# Editing a minibinder against a bacterial cupin domain-containing protein

Target sequence: MQLNTRGIVMRTWVRSSQTNRQYSSVEFLIGPKQMGPPPHVHRDLDEIMFVLSGTVSVLVEETVYTVPAGGWHLRPHGLVHTFWNATDAPAHYVDMYFNQNFEDFLEELNGKILADMEKYKLTPADPGIAKRWADLDRRFGITTFFDQRQPLIDKYGLKA

Starting binder: MSFDYERLSKIARKIFKFFYEEGKEAIENGDDSEEILEFFKRQMLYLAAAILMAESKSSKPNEVIKPDEEEKKSAALKIIKEIK

This is the structural model for those sequences.
């Protein structure tokens, strides 16, 4: 199933159920100047980004990394991170997820919570949205720093 | 705290073997369309690169690396040899 929320398109390639719950991979297309999710940290998920075309900026803790086409970037659990496309061209990448069915998280977040935000013109500050997002984060061992997204948008001139 | 590269490598090798065996089975069963075989090959190349990263210790967490296609293919062939 292909999902498109906040200018980010995702399509699951490999589901964790196909690999004895150990691995999944998800294809992403992120539009020009598009901010990604709020900064967040995973308790358990390790992931590798592989950029197919374009360039993705990735913030890990205090450091911004630029991942070009053909580039790889390992993000171990326990580090606060986010990403965005700072360029005028779309970026196409694959995330490889290890040790957690993170494709299910992404489908619920993008396909339900963010979709309802768009449909009903709500924000993460809406009490219903906030509760649903917090419950989802808890189930997947994620902490999301919602207030840290807008300063990055402002700093880098990104689309919300 | 140091990242557990050995654990990452072990998992990636297990999943690489899974896709290798699935590809062989698809060929044996005649379910081997070009699209299906390319999908399996692509997954194996990604996993070989992850294994190369984890085992070479030339990459560090949060370091951007850019292995070329020959490096990925060489790693995949080496892993296939080890499976046999």
């Amino acid at each position: 199933m292909q999902l498109n929320t906040r200018g980010i398109v995702m399509r699951t390639w490999v589901r964790s159920s196909q690999t004895n719950r150990q691995y999944s991979s998800v294809e992403f297309l992120i539009g020009p100047k598009q901010m990604g999710p709020p900064p967040h940290v995973h308790r358990d998920l390790d992931e590798i980004m592989f950029v197919l075309s374009g360039t993705v900026s990735v913030l890990v803790e205090e450091t911004v990394y630029t991942v070009p086409a053909g580039g790889w970037h390992l993000r171990p659990h326990g580090l606060v991170h986010t990403f965005w496309n700072a360029t005028d061209a779309p970026a196409h990448y694959v995330d490889m997820y290890f040790n957690q069915n993170f494709e299910d998280f992404l489908e619920e977040l993008n396909g339900k919570i963010l979709a309802d935000m768009e449909k009903y013109k709500l924000t993460p500050a809406d009490p219903g949205i906030a509760k649903r997002w917090a419950d989802l984060d808890r189930r997947f061992g994620i902490t999301t720093f919602f207030d840290q997204r807008q300063p990055l948008i402002d700093k880098y001139g990104l689309k919300a | 705290m140091s990242f557990d590269y050995e654990r990452l490598s072990k998992i990636a090798r297990k999943i690489f073997k899974f896709f290798y065996e699935e590809g062989k089975e698809a060929i044996e069963n005649g379910d081997d369309s070009e699209e299906i075989l390319e999908f399996f090959k692509r997954q194996m190349l990604y996993l070989a690169a992850a294994i190369l990263m984890a085992e070479s210790k030339s990459s560090k967490p949060n370091e951007v690396i850019k292995p070329d296609e020959e490096e990925k293919k060489s790693a995949a062939l080496k892993i296939i040899k080890e499976i046999k």

Every structure and binding outcome here is a computer prediction, not a measurement.

## The binder's loops and helices

Problem 1: Binder Glu63, in a loop, only grazes target Trp72 and His73. Does Glu63Lys do anything to binding?

Solution: Yes, it weakens predicted binding, and no reliable docked structure emerges. The charge reversal may matter, but such slight contacts explain little.

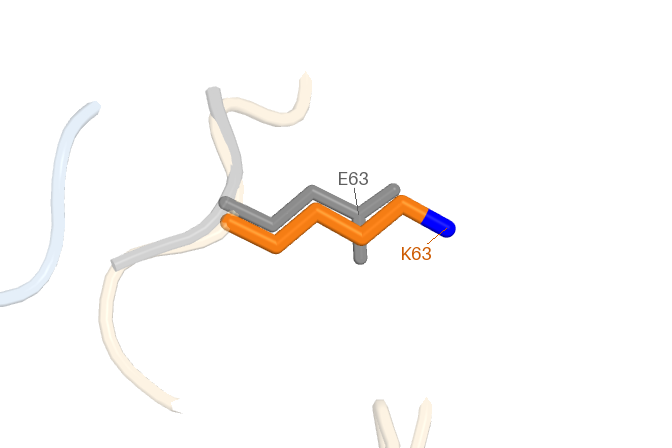
Glu63Lys, with the old side chain gray and the new one orange; target residues, blue in these close-ups, are too distant to appear. Only one of the repeated predictions is pictured each time, with dashes for its possible hydrogen bonds; the description keeps to bonds found in a majority of the models.

Problem 2: Binder Phe3 rests on target Asp46, Leu74 and Pro76. Binder Asn62 touches target Val60 and Tyr65 and hydrogen-bonds to His73 and Leu74, while binder Ile65 pairs backbones with target Trp72. Is Phe3Arg/Asn62Tyr/Ile65Arg a help, a hindrance or neither?

Solution: A predicted hindrance, with the binder's placement uncertain. Two charges replace hydrophobic groups and a bulky ring enters the loop; any could be responsible.

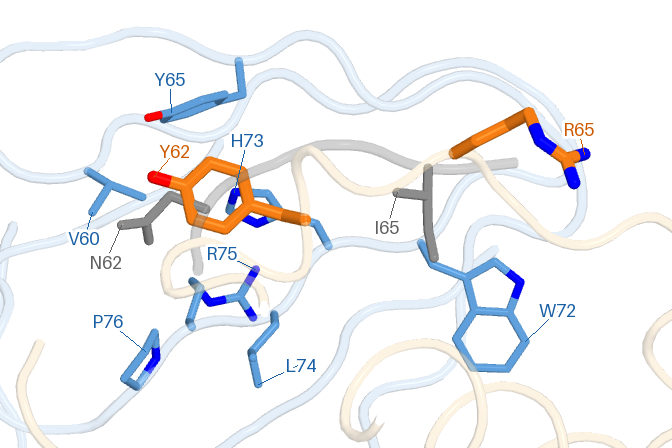
Asn62Tyr and Ile65Arg overlaid on the earlier pose, near target Tyr65, Trp72, His73 and Leu74.

Problem 3: Binder Arg7 hydrogen-bonds to target Asn99, and binder Gln43 touches target Val14 and hydrogen-bonds to Tyr23. Binder Lys57 has no lasting partner. After Arg7Lys/Gln43Glu/Lys57Thr, how does binding compare with the baseline, the best design so far?

Solution: It is predicted to be worse, with no dependable binding mode. Either hydrogen bond might suffer, since lysine has less reach and glutamate cannot donate.

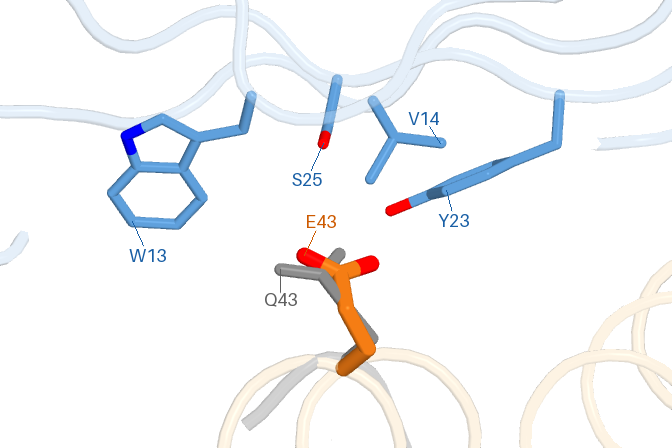
Gln43Glu overlaid on the earlier pose, near target Trp13, Val14, Tyr23 and Ser25.

Problem 4: Binder Arg42 lies against target Trp13, while binder Met1 and Glu63 make little or no contact. Would Met1Leu/Arg42Ile/Glu63Asp make a poorer binder?

Solution: Yes, the model expects a poorer one and cannot place it reliably. Arginine stacks well on tryptophan, so its loss is one suspect among three.

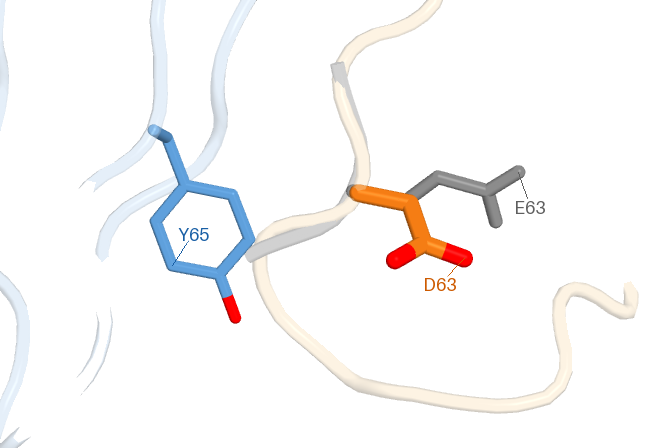
Glu63Asp beside target Tyr65.

Problem 5: Binder Tyr46, on helix 2, sits against target Trp13, Phe50 and Met96. Does the Tyr46Ile variant bind more tightly?

Solution: No, predicted binding is weaker and the docking uncertain. Isoleucine is hydrophobic too, but probably too short to cover this patch as the ring does.

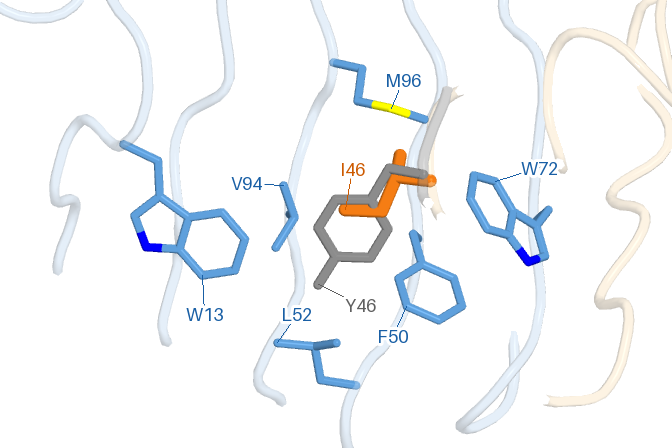
Tyr46Ile overlaid on the earlier pose, near target Trp13, Phe50, Val94 and Met96.

## Helices 1 and 2

Problem 6: Binder Ile15, on helix 1, touches target Thr19, Gln22 and Tyr23. Does Ile15His affect binding?

Solution: Yes, it strengthens predicted binding and joins the baseline. Histidine keeps the Thr19 and Tyr23 contacts and hydrogen-bonds to Gln22, suggesting that a polar ring suits this partly polar site. Elsewhere a few contacts fade, while binder Leu8 reaches target Ile48 and binder Arg42 forms a salt bridge with target Glu27.

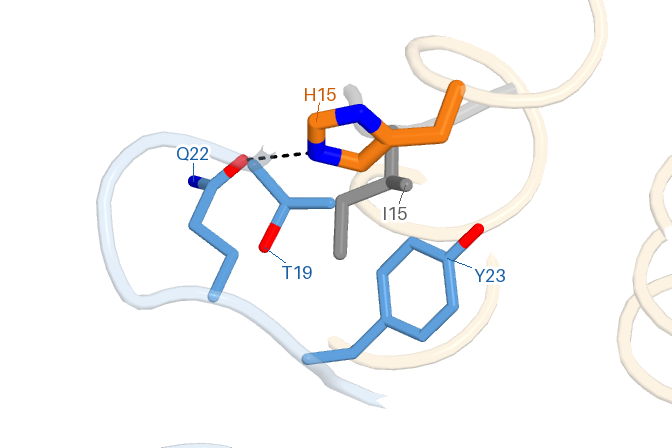
Ile15His among target Thr19, Gln22 and Tyr23.

Problem 7: On helix 2, Gln43 touches target Val14 and now hydrogen-bonds to Ser25. Binder Ala49 meets target Phe50 and Trp72, and binder Leu52 also meets Trp72. What is the verdict on Gln43Phe/Ala49Leu/Leu52Val?

Solution: A major hindrance in the prediction, leaving no trustworthy complex. Phenylalanine cannot keep the hydrogen bond, and two larger side chains may crowd the interface, though no edit is isolated.

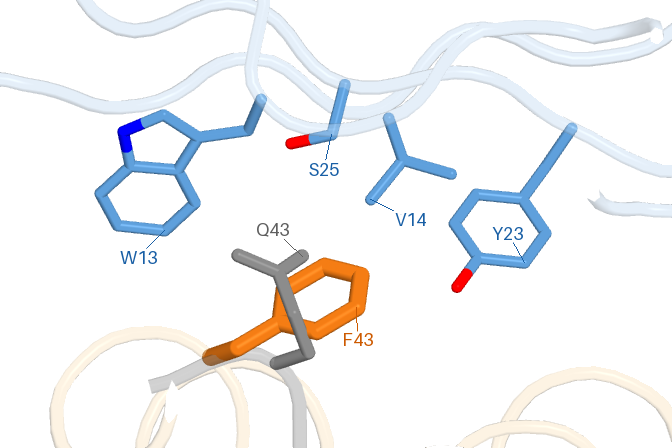
Gln43Phe near target Trp13, Val14, Tyr23 and Ser25.

Problem 8: Binder Ile11, on helix 1, lies against target Gln22 and Phe98. How does Ile11Thr compare with the baseline?

Solution: It is predicted to bind worse, without a clear docked position. Smaller, more polar threonine is probably a poor partner for the Phe98 ring.

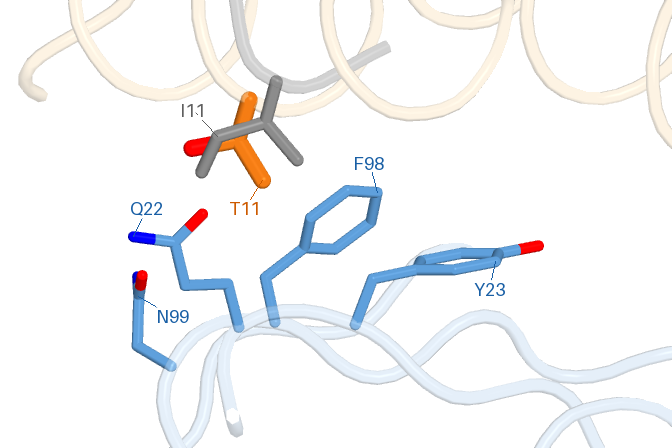
Ile11Thr near target Gln22, Tyr23, Phe98 and Asn99.

## The strand, its loop and the neighboring helices

Problem 9: Binder Val64, just before the binder's strand, touches target Tyr65 and Val67. Would Val64Pro make a poorer binder?

Solution: No, a better one by prediction, and the edit is carried forward. Proline keeps both contacts, and binder Pro61 gains one with target Leu74. Proline restricts the backbone, so it may hold the loop in a shape that fits.

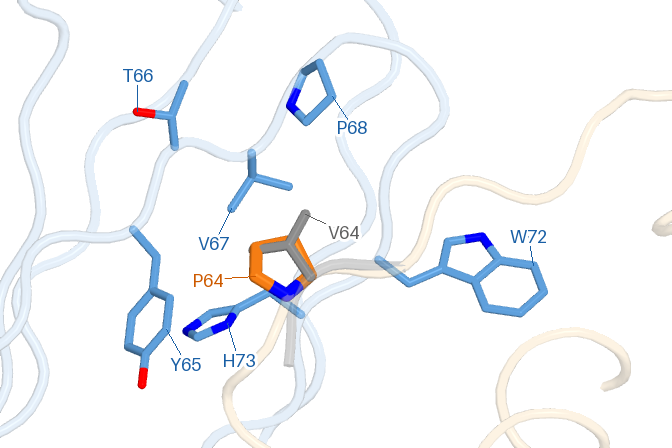
Val64Pro near target Tyr65, Val67, Trp72 and His73.

Problem 10: Binder Phe18, on helix 1, has no persistent contact with the baseline's target. Does the Phe18Leu variant bind more tightly?

Solution: No, computed binding is weaker. Leucine also stays clear of the target. Farther off, binder Asn62 loses its hydrogen bond to the target Leu74 backbone, and binder Lys66 gains one to that of target Ala69. Local contacts don't explain the result; the ring may support the binder's own fold.

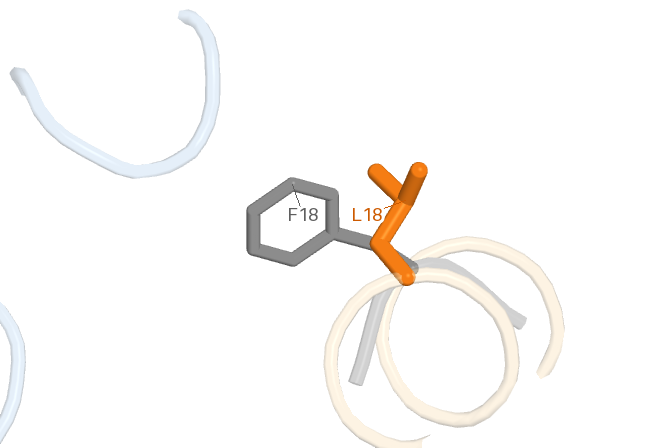
Phe18Leu, with no target residue close enough to draw.

Problem 11: Binder Phe3 covers target Asp46, Leu74 and Pro76, while binder His15 and Gln43 hydrogen-bond to target Gln22 and Ser25, respectively. Does Phe3Val/His15Leu/Gln43Glu change binding?

Solution: Yes, it greatly weakens predicted binding, and no credible arrangement remains. A ring is lost and two hydrogen-bonding sites change together, so the blame cannot be divided.

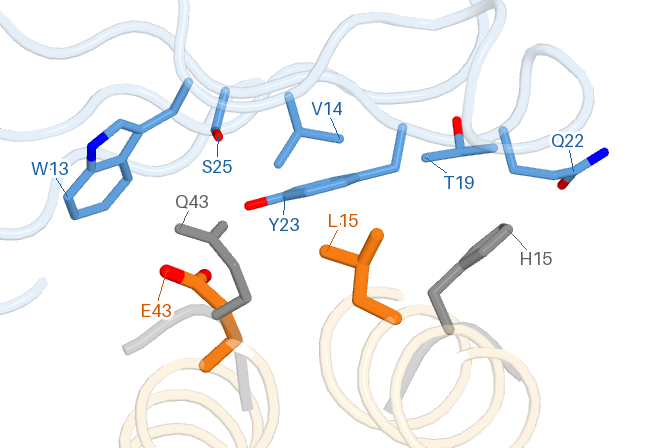
His15Leu and Gln43Glu near target Val14, Thr19, Gln22, Tyr23 and Ser25.

Problem 12: Binder Ala49 and Met53 on helix 2, and Pro67 on the strand, all touch target Trp72. Met53 also reaches target Ile48 and Leu74. Does Ala49Gly/Met53Val/Pro67Ile help, hinder or neither?

Solution: It is a large predicted help, and all three edits enter the baseline. Gly49 only brushes Trp72, while Val53 keeps Trp72 and Leu74. Ile67 lies against Trp72 and adds a backbone hydrogen bond with target Gly70. Unlike proline, isoleucine has a backbone NH and favors strands, so it may extend the pairing. The smaller helix residues could also let Trp72 settle in, and no edit can claim sole credit.

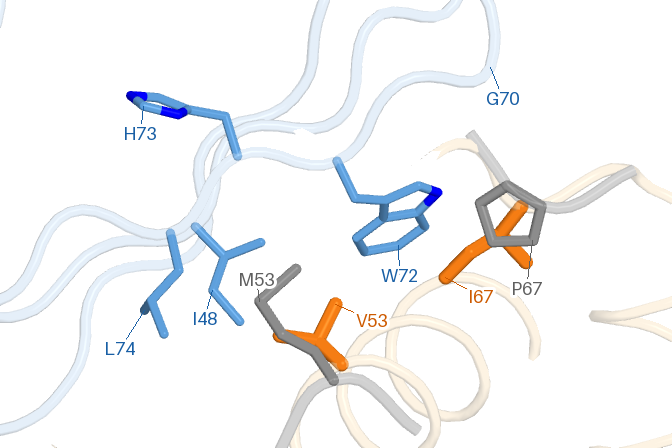
Met53Val and Pro67Ile near target Ile48, Gly70, Trp72 and Leu74.

Problem 13: Binder Ile67 touches target Trp72 and pairs with the Gly70 backbone. How does Ile67Asn compare with the baseline?

Solution: It is predicted to bind far worse. Asparagine keeps neither contact, the binder shifts, and binder Pro61 leaves target Leu74 and Pro76, although helix 2 gains contacts. A backbone NH alone seems insufficient: the hydrophobic side chain probably holds the strand in place.

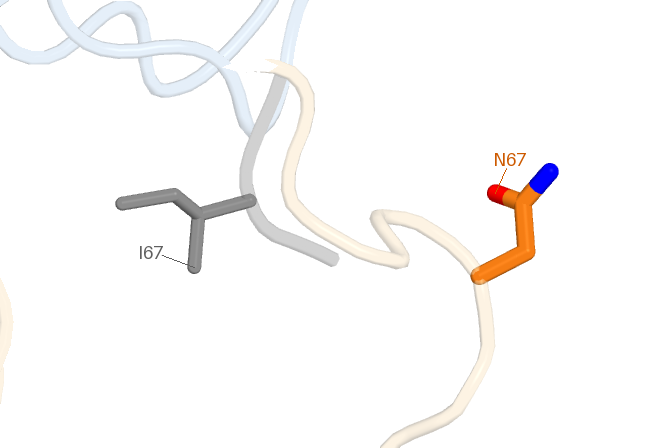
Ile67Asn in an overlay of the two binders, with no target residue close enough to draw.

## The binder's N-terminal region

Problem 14: Binder Ser2 has no regular partner, binder Phe3 covers target Asp46, Leu74 and Pro76, and binder Lys66 touches target Gly70. Would Ser2Asn/Phe3Val/Lys66Gln make a poorer binder?

Solution: Yes, a much poorer one in the model. Asn2 grazes target His77, and Gln66 keeps Gly70 and hydrogen-bonds to the target Ala69 backbone. Val3 no longer reaches Asp46, and binder Leu8, Ile11 and Pro61 each lose a contact. Shrinking position 3 is a plausible but unisolated cause.

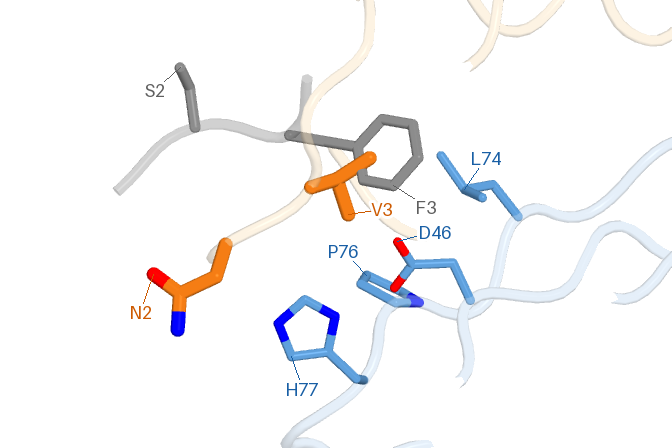
Ser2Asn and Phe3Val near target Asp46, Leu74, Pro76 and His77.

Problem 15: Binder Tyr5, on helix 1, leans on target Leu74. Does the Tyr5Phe variant bind more tightly?

Solution: No, binding is expected to weaken. Phenylalanine keeps Leu74, and binder Glu63 settles against target Tyr65. The contacts do not reveal why losing the hydroxyl matters.

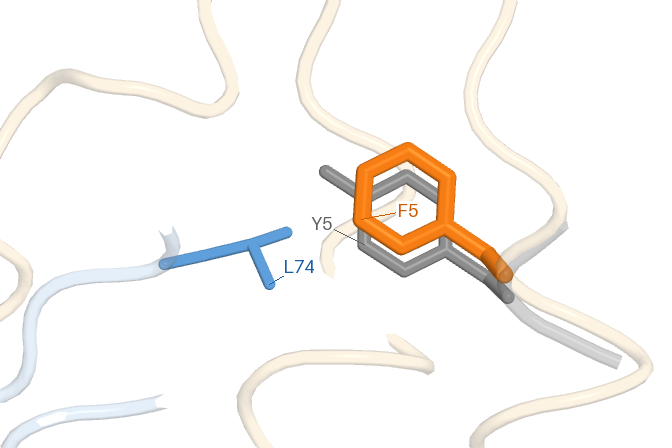
Tyr5Phe beside target Leu74.

Problem 16: Binder Tyr5 touches target Leu74, binder Arg7 hydrogen-bonds to target Asn99, and binder Leu8 meets target Ile48 and Phe98. Does Tyr5Ile/Arg7Lys/Leu8Ala do anything to binding?

Solution: Yes, it sharply weakens predicted binding. None of the new residues keeps a lasting target contact, and binder Asn62 and Lys66 each lose one. Together, the shorter side chains probably loosen this end of helix 1.

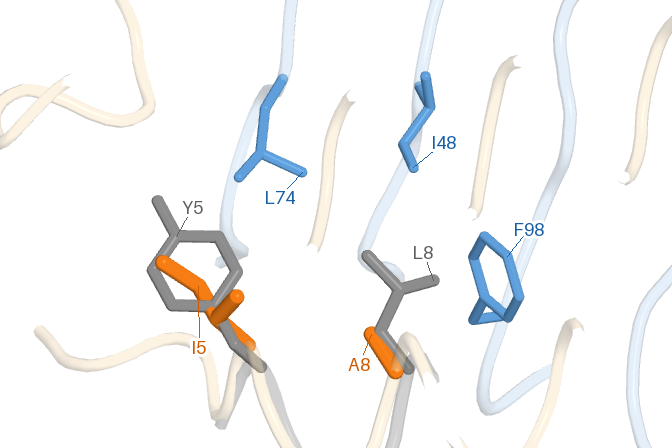
Tyr5Ile and Leu8Ala near target Ile48, Leu74 and Phe98.

Problem 17: Binder Ile11 now touches target Gln22, Tyr23 and Phe98. Binder Phe18 stays clear, and binder Glu63 skims target Tyr65 and Trp72. Is Ile11Thr/Phe18Leu/Glu63Gln a help, a hindrance or neither?

Solution: A large predicted hindrance, with the binding mode unresolved. The first two edits each fared worse alone on earlier baselines, so their costs may combine. The share of Glu63Gln is unknown.

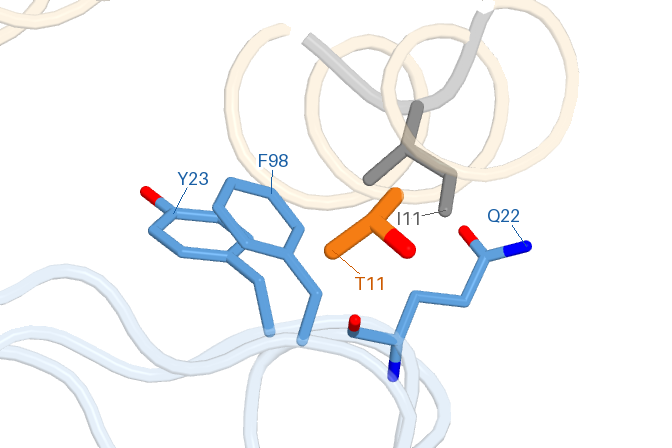
Ile11Thr overlaid on the earlier pose, near target Gln22, Tyr23 and Phe98.

Problem 18: Binder Phe3 sits against target Asp46, Leu74 and Pro76. How does Phe3Tyr compare with the baseline?

Solution: It is predicted to bind far worse. Tyrosine keeps all three neighbors, but binder Leu8 loses target Ile48, binder Lys66 loses target Gly70, and binder Asn62 loses its hydrogen bond to the target Leu74 backbone. The site may fit phenylalanine closely, with an extra hydroxyl enough to nudge the binder.

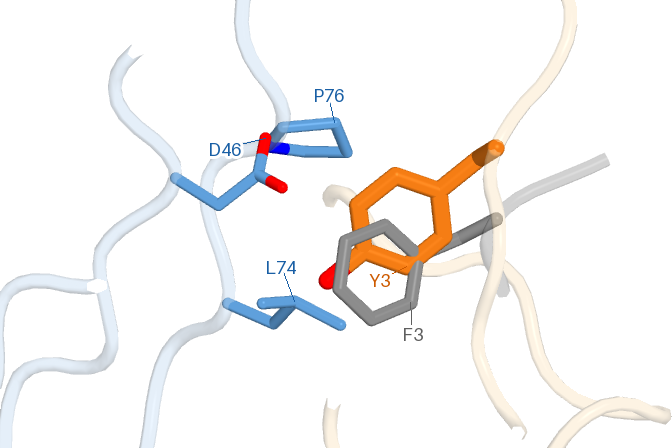
Phe3Tyr among target Asp46, Leu74 and Pro76.

## What this target wants

The best design comes from trial 12 and carries Ile15His/Ala49Gly/Met53Val/Val64Pro/Pro67Ile. It is predicted to bind far better than the starting binder, with a confidently modelled interface.

Final binder: MSFDYERLSKIARKHFKFFYEEGKEAIENGDDSEEILEFFKRQMLYLAGAILVAESKSSKPNEPIKIDEEEKKSAALKIIKEIK

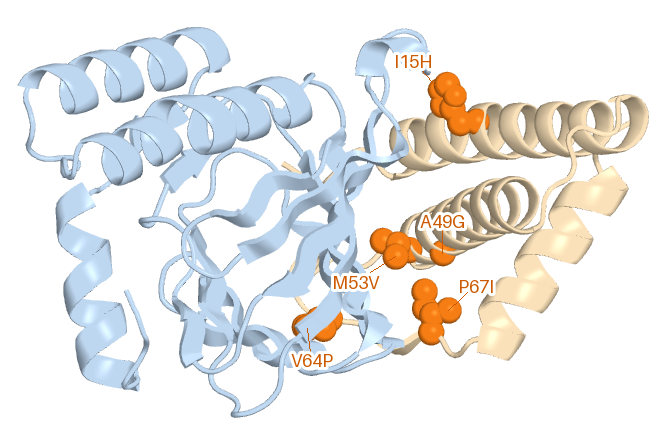
The final complex, with the target pale blue, the binder pale orange and side chains that differ from the start as orange spheres.

The predictions favor a binder strand that pairs with the target backbone at Gly70 and Trp72, using binder Ile65 and a hydrophobic Ile67. Proline suits position 64 in the preceding loop, close to Asn62 and its hydrogen bonds to target His73 and Leu74. Small residues at binder 49 and 53 face Trp72, though their benefit appears only together with Ile67.

On the binder's helices and N-terminal loop, the predictions favor rings and hydrophobic side chains: Phe3 and Tyr5 against target Leu74, Leu8 and Ile11 against target Phe98, and Tyr46 over target Phe50 and Met96. A polar ring, His15, suits target Gln22. Binder Arg7 and Gln43 supply hydrogen bonds to target Asn99 and Ser25, but neither is tested alone.

The predictions argue against polar replacements at binder 11 and 67, dropping the ring at 18 or 46, and lysine at 63. Even swapping phenylalanine and tyrosine at 3 or 5 is disfavored, despite unchanged neighbors on the target.